A loop tyrosine stands out at the binding site of the target, a bacterial YdhG-like domain-containing protein, among further aromatic residues and several lysines.

Target sequence: MTVHEQIEEYISNQLEPKRSEMRELHRITLQVAPDCKLWFTDGKNDAGKIVANPNIGYGLYMIKYADGTSREFYRIGLSATKTGVSVYILGLKDKGYLAQTYGEKIGKAKVTGYCINFKTLKDINGDILEAAIRYRLEMQED

Starting 91-residue minibinder: GDKLLDMLKNVDKEDPKEIFKEFLKYAKENPDKFAEAMDNLDDDEQKMLQVFLKKAKKVDPKLFKEILDELMSLREDYSPAYQAFLYPVLQ

Here is the predicted structure of the unmutated complex.
């Protein structure tokens, strides 16, 4: 199954309103970066154990680890959660950046160092969410 | 300061088995605070956690597995950030 097919299956399997919200967020993210790498992870490790929620991934950066090794990963993650939707903005060096820059303007969301989590897209300022996504996808790295 | 960060910083300065046990005990007794702290690690703190966990794996593999299981069960909504920066220790 292709990554595009995995993404479509994942979104289609959500109940409303989350299905429509996820579809809109997918559209917005692709509008920001139409040619970005797409990912899908089902959240299972090599042994088949669930260790994370499934995520749609967008973009590419290199994670550098303490041991000197590195790994390709996505810049933006999108996940349906039990209580809402999470948009992950990964690889930021400043853990305060999201909350300081977007937190006052974003609407009804929980903002951490890597995540914007909200119960409903209706309570979110779409322009601010798009700005956060754009910031990470357009960031120059290395 | 932050008790979890102190444990990460001091793993080489004290008895490492006791530090790993304290880390696990803290996580089990304070799951909300632990989850929030893990969600807010900066790049250097993430690297300190990686070193901490690799040392735990070498020193006491059974205790390492308990710590890893606790980290992976912190929240029903697991952040891909954990999976991203813990990758070297997950295998």
């Amino acid at each position: 199954m292709t990554v595009h097919e995995q993404i479509e299956e994942y979104i289609s399997n959500q109940l409303e309103p989350k299905r429509s919200e996820m579809r809109e967020l997918h559209r917005i993210t692709l509008q920001v970066a139409p040619d970005c790498k797409l990912w899908f992870t089902d959240g299972k490790n090599d042994a088949g154990k669930i260790v994370a929620n499934p995520n749609i991934g967008y973009g590419l950066y290199m994670i550098k680890y303490a041991d000197g090794t590195s790994r390709e990963f996505y810049r933006i993650g999108l996940s349906a959660t039990k209580t809402g939707v999470s948009v992950y903005i990964l690889g930021l060096k400043d853990k305060g950046y999201l909350a300081q820059t977007y937190g006052e303007k974003i609407g009804k969301a929980k903002v951490t160092g890597y995540c914007i989590n909200f119960k409903t897209l209706k309570d979110i300022n779409g322009d601010i969410l798009e700005a956060a996504i754009r910031y990470r996808l357009e960031m120059q790295e290395d | 300061g932050d008790k979890l960060l102190d444990m990460l910083k001091n793993v080489d300065k004290e008895d490492p088995k006791e530090i790993f046990k304290e880390f696990l005990k803290y996580a089990k007794e304070n799951p909300d605070k632990f989850a929030e702290a893990m969600d807010n690690l900066d790049d250097d703190e993430q690297k300190m956690l990686q070193v901490f966990l690799k040392k735990a794996k070498k020193v006491d593999p059974k205790l390492f597995k308990e710590i890893l299981d606790e980290l992976m069960s912190l929240r029903e909504d697991y952040s891909p950030a954990y999976q991203a920066f813990l990758y070297p220790v997950l295998q």

That tyrosine, target Tyr114, initially lay against binder Ala81, while binder Glu45, Lys54 and Glu76 formed salt bridges with target Lys95, Asp67 and Lys82, respectively. All structures and binding effects reported here were computed, not measured. Substitutions were made in the binder, and each design was compared with the baseline, the best design up to that point.

## Design 1

With Gln50Arg/Lys54Arg/Met72Phe, binding was predicted to be poorer. Binder Gln50 had hydrogen-bonded to the target Ala66 backbone, Lys54 had paired with target Asp67, and Met72 had rested on target Val51. The variant could not be placed reliably, leaving the cause unresolved.

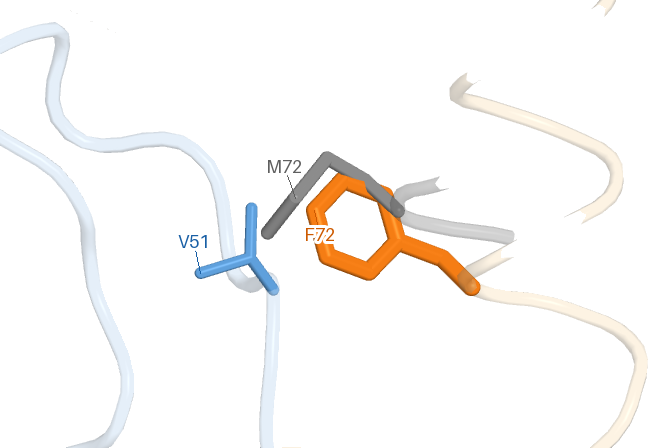
Met72Phe is shown with the old side chain in gray, the new one in orange and target Val51 in blue. In every panel, a dashed line is a polar contact in that particular model; the text follows the consensus of the predictions, so the two can differ.

## Design 2

Under Asp39Glu/Gln46Ile/Met72Tyr, predicted affinity fell sharply. Binder Asp39 and Gln46 had only grazed the target loop around Tyr114, and no dependable binding geometry emerged. As in design 1, an aromatic ring replaced the binder's flexible Met72, but its effect was not isolated.

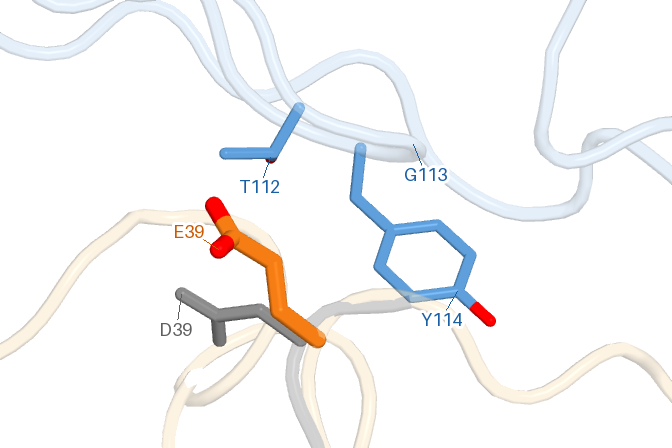
Asp39Glu is overlaid on the earlier pose beside target Thr112, Gly113 and Tyr114.

## Design 3

Asp39Glu/Asp42Ser/Gln83Gly was expected to strengthen the complex and became the baseline. In binder helix 3, Glu39 settled against target Thr112 and Tyr114 and made a backbone hydrogen bond with target Gly113. Binder Ser42 kept the contact with target Lys95, while Gly83 shed marginal contacts. No substitution could be credited individually.

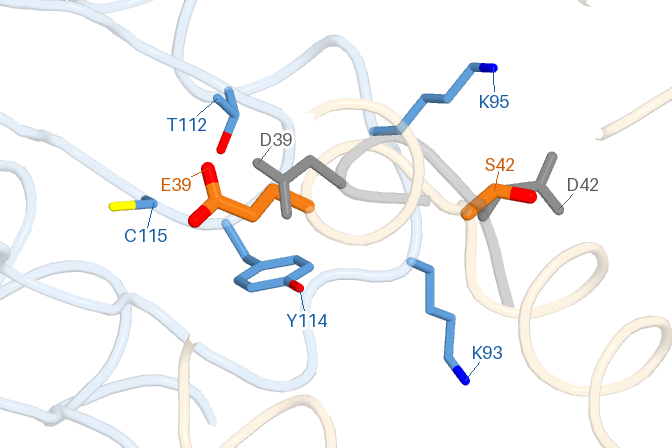
Asp39Glu and Asp42Ser appear with target Lys95, Thr112 and Tyr114.

## Design 4

Glu45Gln/Gln50His/Glu76Val was judged a large loss for predicted binding. It removed the binder carboxylates paired with target Lys95 and Lys82 and replaced the glutamine bonded to target Ala66. Losing several polar links may have been responsible, although the new contacts could not be established.

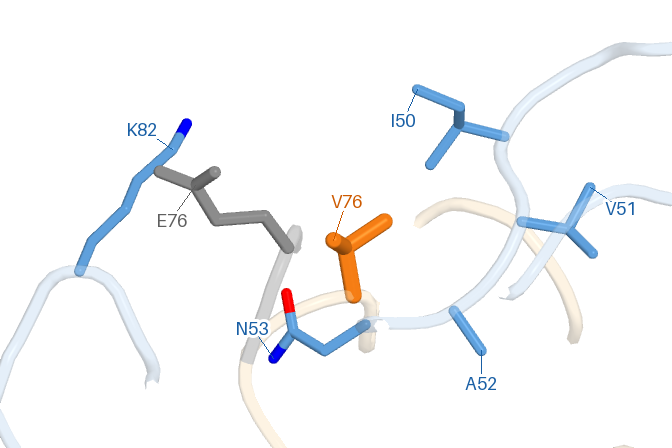
Glu76Val is shown with target Ile50 through Asn53 and Lys82.

## Design 5

Leu5His/Asn40Ser/Tyr87Glu severely compromised modelled affinity. Binder Asn40 had hydrogen-bonded to the target Gly113 backbone, and Tyr87 had lain against target Arg71. Serine's shorter reach and the missing ring were plausible causes, but no trustworthy pose was available to check them.

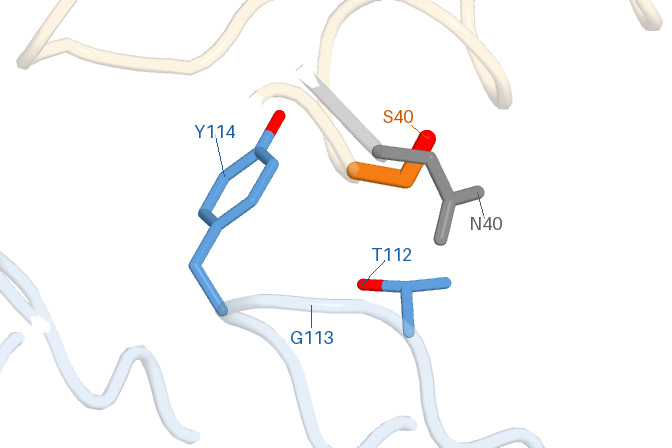
Asn40Ser appears beside target Thr112, Gly113 and Tyr114.

## Design 6

Against the baseline, the reversion Glu39Asp was computed to bind about equally, and Glu39 was retained. Both acids contacted target Thr112 and Tyr114 and bonded through the backbone to target Gly113. The gain in design 3 therefore probably owed more to Asp42Ser, Gln83Gly or both.

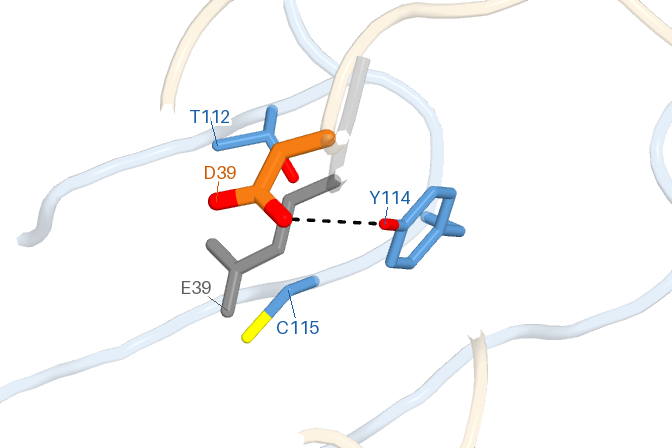
Glu39Asp is shown with target Thr112, Tyr114 and Cys115.

## Design 7

With Glu76Arg, binding was predicted to be better, and the substitution was carried forward. This helix 5 position gave up its salt bridge with target Lys82 and merely brushed target Asn53, while hydrogen bonds around binder Glu39 rearranged. The salt bridge was apparently dispensable, but the contacts did not explain the gain.

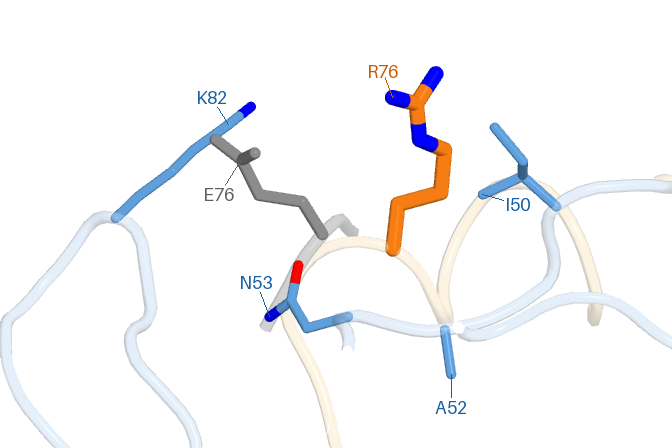
Glu76Arg appears with target Ile50, Ala52, Asn53 and Lys82.

## Design 8

Under Gln46Phe, computed affinity dropped steeply. The new ring in binder helix 4 pressed against target Tyr114, which glutamine had hardly reached, and binder Glu39 bonded to target Thr112 through its backbone instead of its side chain. Added aromatic contact was thus no guarantee of improvement, and the size of the loss remained unexplained.

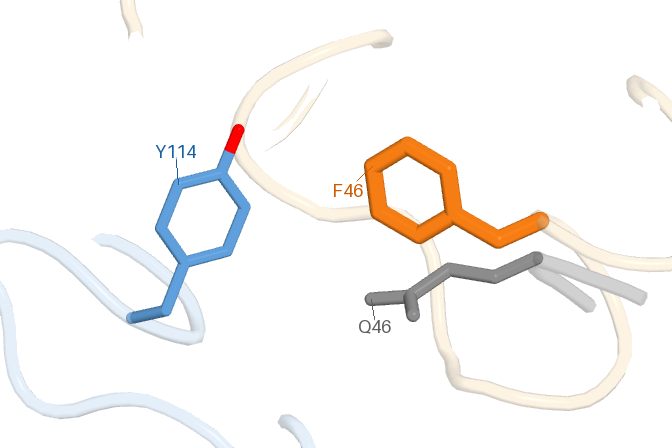
Gln46Phe is shown beside target Tyr114.

## Design 9

Asn30Lys/Gln46Phe/Ala81Met was expected to stabilize the complex and became the baseline. Binder Ala81 had touched target Tyr114, whereas Met81 reached from its loop to target Phe73, Tyr74, Tyr88 and Leu90, a hydrophobic cluster suited to a flexible nonpolar side chain. Binder Arg75 also gained a backbone hydrogen bond with target Asn53. Because Gln46Phe alone had been unfavorable and binder Lys30 made no steady contact, Ala81Met was the likeliest contributor, although it was not tested alone.

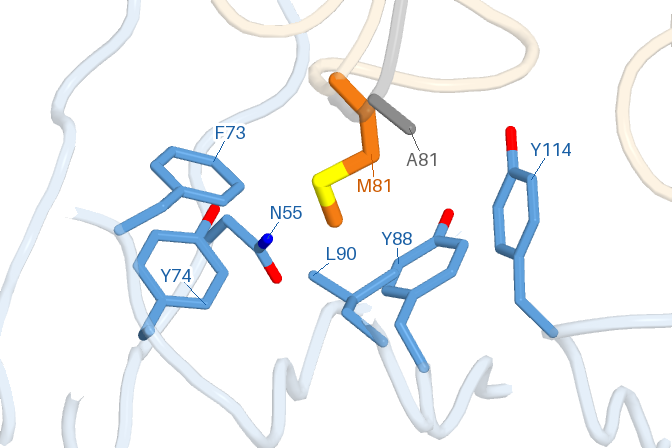
Ala81Met appears with target Phe73, Tyr74, Tyr88, Leu90 and Tyr114.

## Design 10

Tyr87Phe counted as a loss for predicted binding. In binder helix 6, Tyr87 had contacted target Tyr65 and Arg71, hydrogen-bonding to the latter. Phenylalanine only skimmed target Val51 in a shifted pose, suggesting that the hydroxyl had helped hold the ring in place.

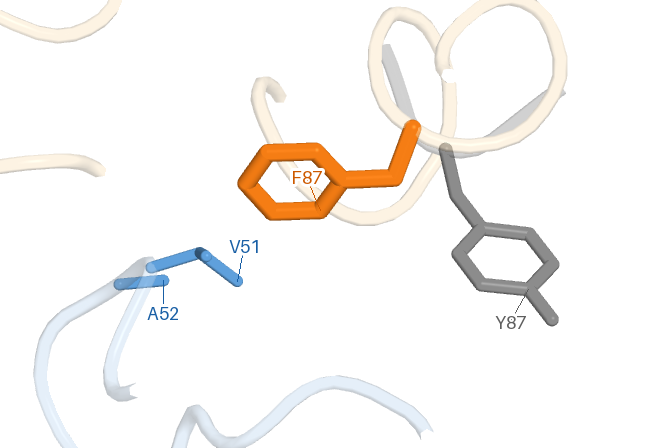
Tyr87Phe is shown near target Val51 and Ala52, with the old binder overlaid on the new pose.

## Design 11

Arg76Leu/Tyr78Phe/Ser79Ile greatly reduced modelled affinity. In the baseline, binder Arg76 now hydrogen-bonded to the target Ile50 backbone, which a leucine side chain cannot do. Binder Leu76 and Ile79 instead met target Ala52, the pose moved, and binder Glu36 lost its salt bridge with target Lys110. The nonpolar contacts seemingly failed to replace the polar ones.

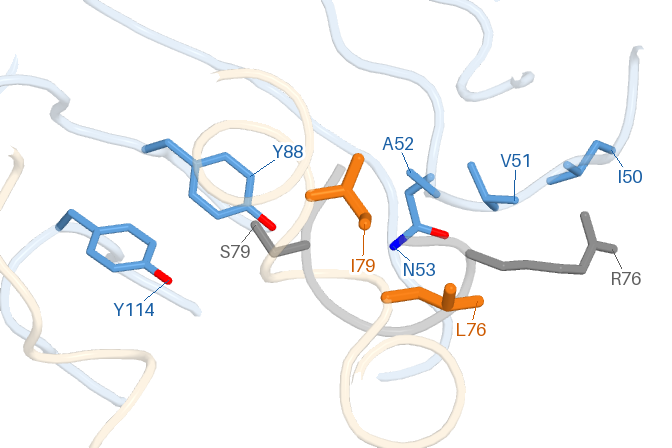
Arg76Leu and Ser79Ile appear with target Ile50 through Asn53, Tyr88 and Tyr114.

## Design 12

Relative to the baseline, Arg75Lys/Tyr82Thr/Phe85Tyr was computed to bind far worse. Binder position 75 lost its hold on target Ala52 and Asn53, and Thr82 made no lasting contact. In the shifted pose, binder Tyr85 kept target Ile63 but exchanged target Tyr114 for Tyr65. Any of these changes could have contributed.

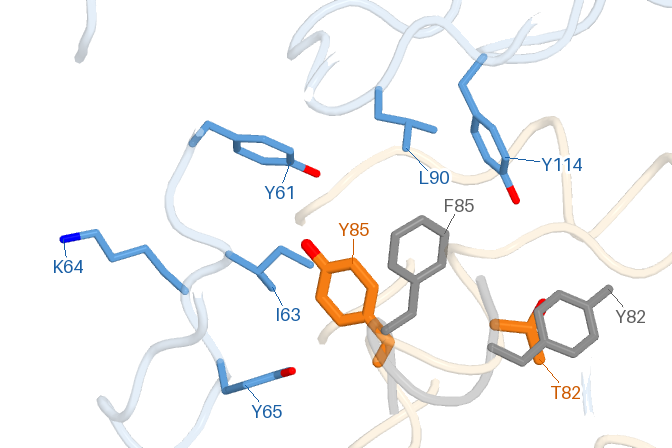
Phe85Tyr and Tyr82Thr are shown with target Ile63, Tyr65 and Tyr114.

## Design 13

With Asp77Lys, predicted binding was comparable, and the baseline stood. Binder Asp77 had lain against target Lys82, whereas lysine found no steady partner. Tolerance of this charge reversal suggested that the contact contributed little.

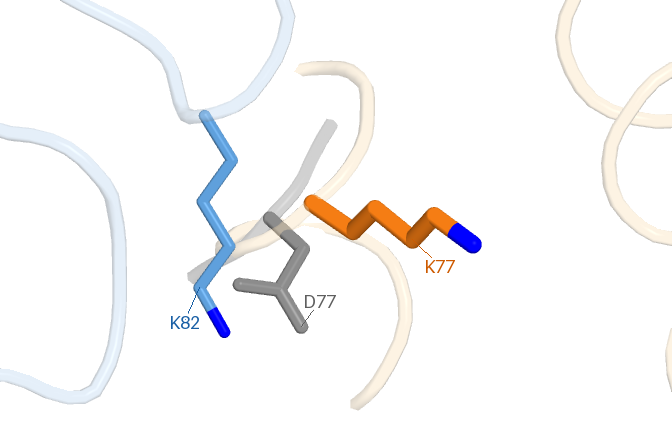
Asp77Lys appears with target Lys82.

## Design 14

Under Glu36Asp/Met72Tyr/Arg76Lys, computed affinity declined. Binder Asp36 preserved the salt bridge with target Lys110, and position 72 stayed marginal to target Val51. Binder Lys76 lacked arginine's bond to the target Ile50 backbone, so positive charge alone may not have sufficed, though the substitutions were not separated.

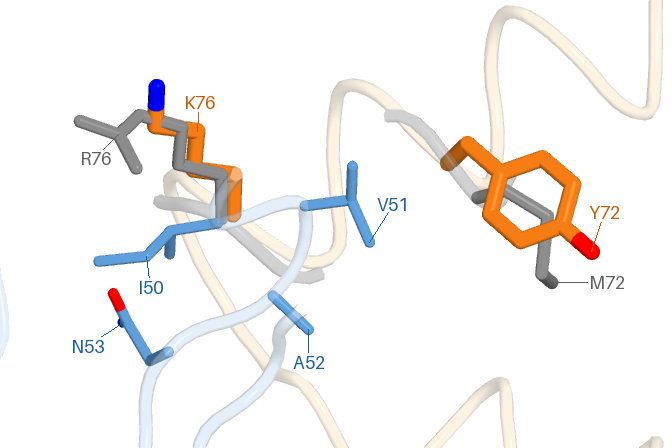
Arg76Lys and Met72Tyr are shown beside target Ile50 through Asn53.

## Design 15

Glu39Phe/Glu45Asp/Tyr87Trp was expected to weaken the complex substantially. Binder Phe39 lacked the backbone bonds to target Gly113 and Tyr114, and Trp87 touched target Arg71 without hydrogen-bonding to it. Binder Asp45 still paired with target Lys95, making the two new rings the likelier causes.

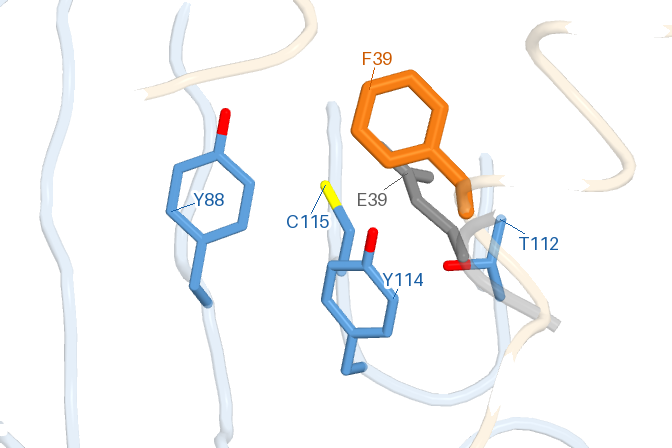
Glu39Phe appears with target Tyr88, Thr112, Tyr114 and Cys115.

## Design 16

Pro80Met amounted to a large setback for predicted binding. Binder Pro80 had sat against target Asn53, Asn55 and Tyr88. Methionine reached target Tyr74, Tyr88, Leu90 and Tyr114, but the pose changed and binder Glu39 lost its side-chain bond to target Thr112. Proline's rigidity may have shaped the loop, or the methionine may have competed with binder Met81 for the same cluster.

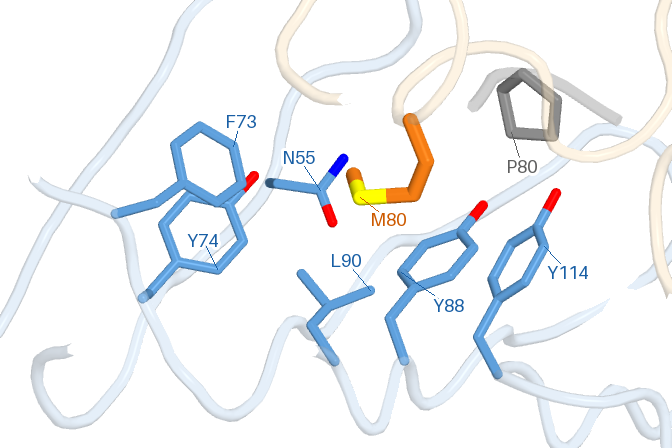
Pro80Met is shown with target Tyr74, Tyr88, Leu90 and Tyr114, with the old binder overlaid on the new pose.

## Design 17

Glu36Asp/Arg76Ser/Tyr78Ser sharply lowered modelled affinity. Binder Asp36 again paired with target Lys110, but both serines made only glancing contacts. The bond to target Ile50 disappeared, as did packing against target Ala66, suggesting a wider loosening of the interface.

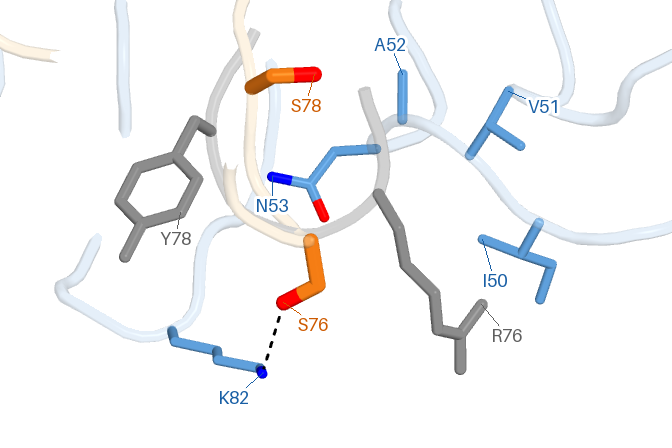
Arg76Ser and Tyr78Ser appear with target Ile50 through Asn53 and Lys82.

## Final design and target preferences

Design 9 was the best overall, carrying Asn30Lys/Asp39Glu/Asp42Ser/Gln46Phe/Glu76Arg/Ala81Met/Gln83Gly. It was predicted to bind far better than the starting design, with a confidently modelled interface.

Final sequence: GDKLLDMLKNVDKEDPKEIFKEFLKYAKEKPDKFAEAMENLSDDEFKMLQVFLKKAKKVDPKLFKEILDELMSLRRDYSPMYGAFLYPVLQ

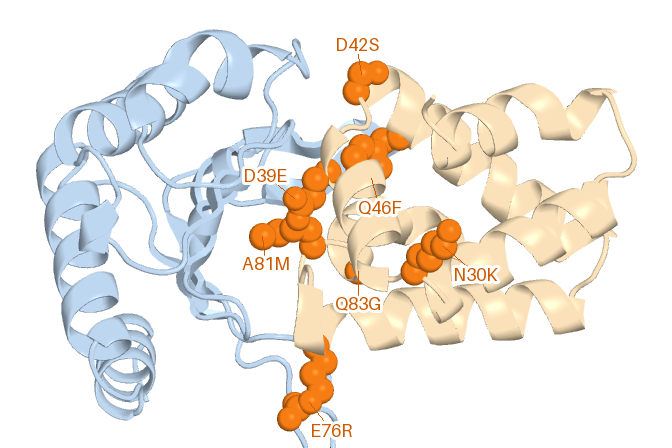
The final complex is shown with the target in pale blue, the binder in pale orange and the side chains that differ from the start as orange spheres.

The predictions favored a nonpolar center on the binder: rigid Pro80, flexible Met81 against target Phe73, Tyr74, Tyr88 and Leu90, and Phe85 against target Ile63 and Tyr114. Around it, they favored hydrogen-bonding residues: tyrosine at 87 for target Arg71, arginine at 76 near the target Ile50 backbone, and either acid at 39 along target Thr112 through Tyr114. Binder Asn40 and Gln50 bonded to the target backbone, and binder Glu36, Glu45 and Lys54 complemented target Lys110, Lys95 and Asp67, although their individual importance was not established.

The predictions disfavored removing the hydroxyl of binder Tyr87, replacing Pro80 with methionine, and introducing Phe46 on its own. Designs with an aromatic residue at binder position 72, or with leucine, lysine or serine in place of Arg76, also fared poorly, though always alongside other substitutions. Added hydrophobic contact was not enough by itself, and every design modelled in a shifted pose was predicted to bind less well.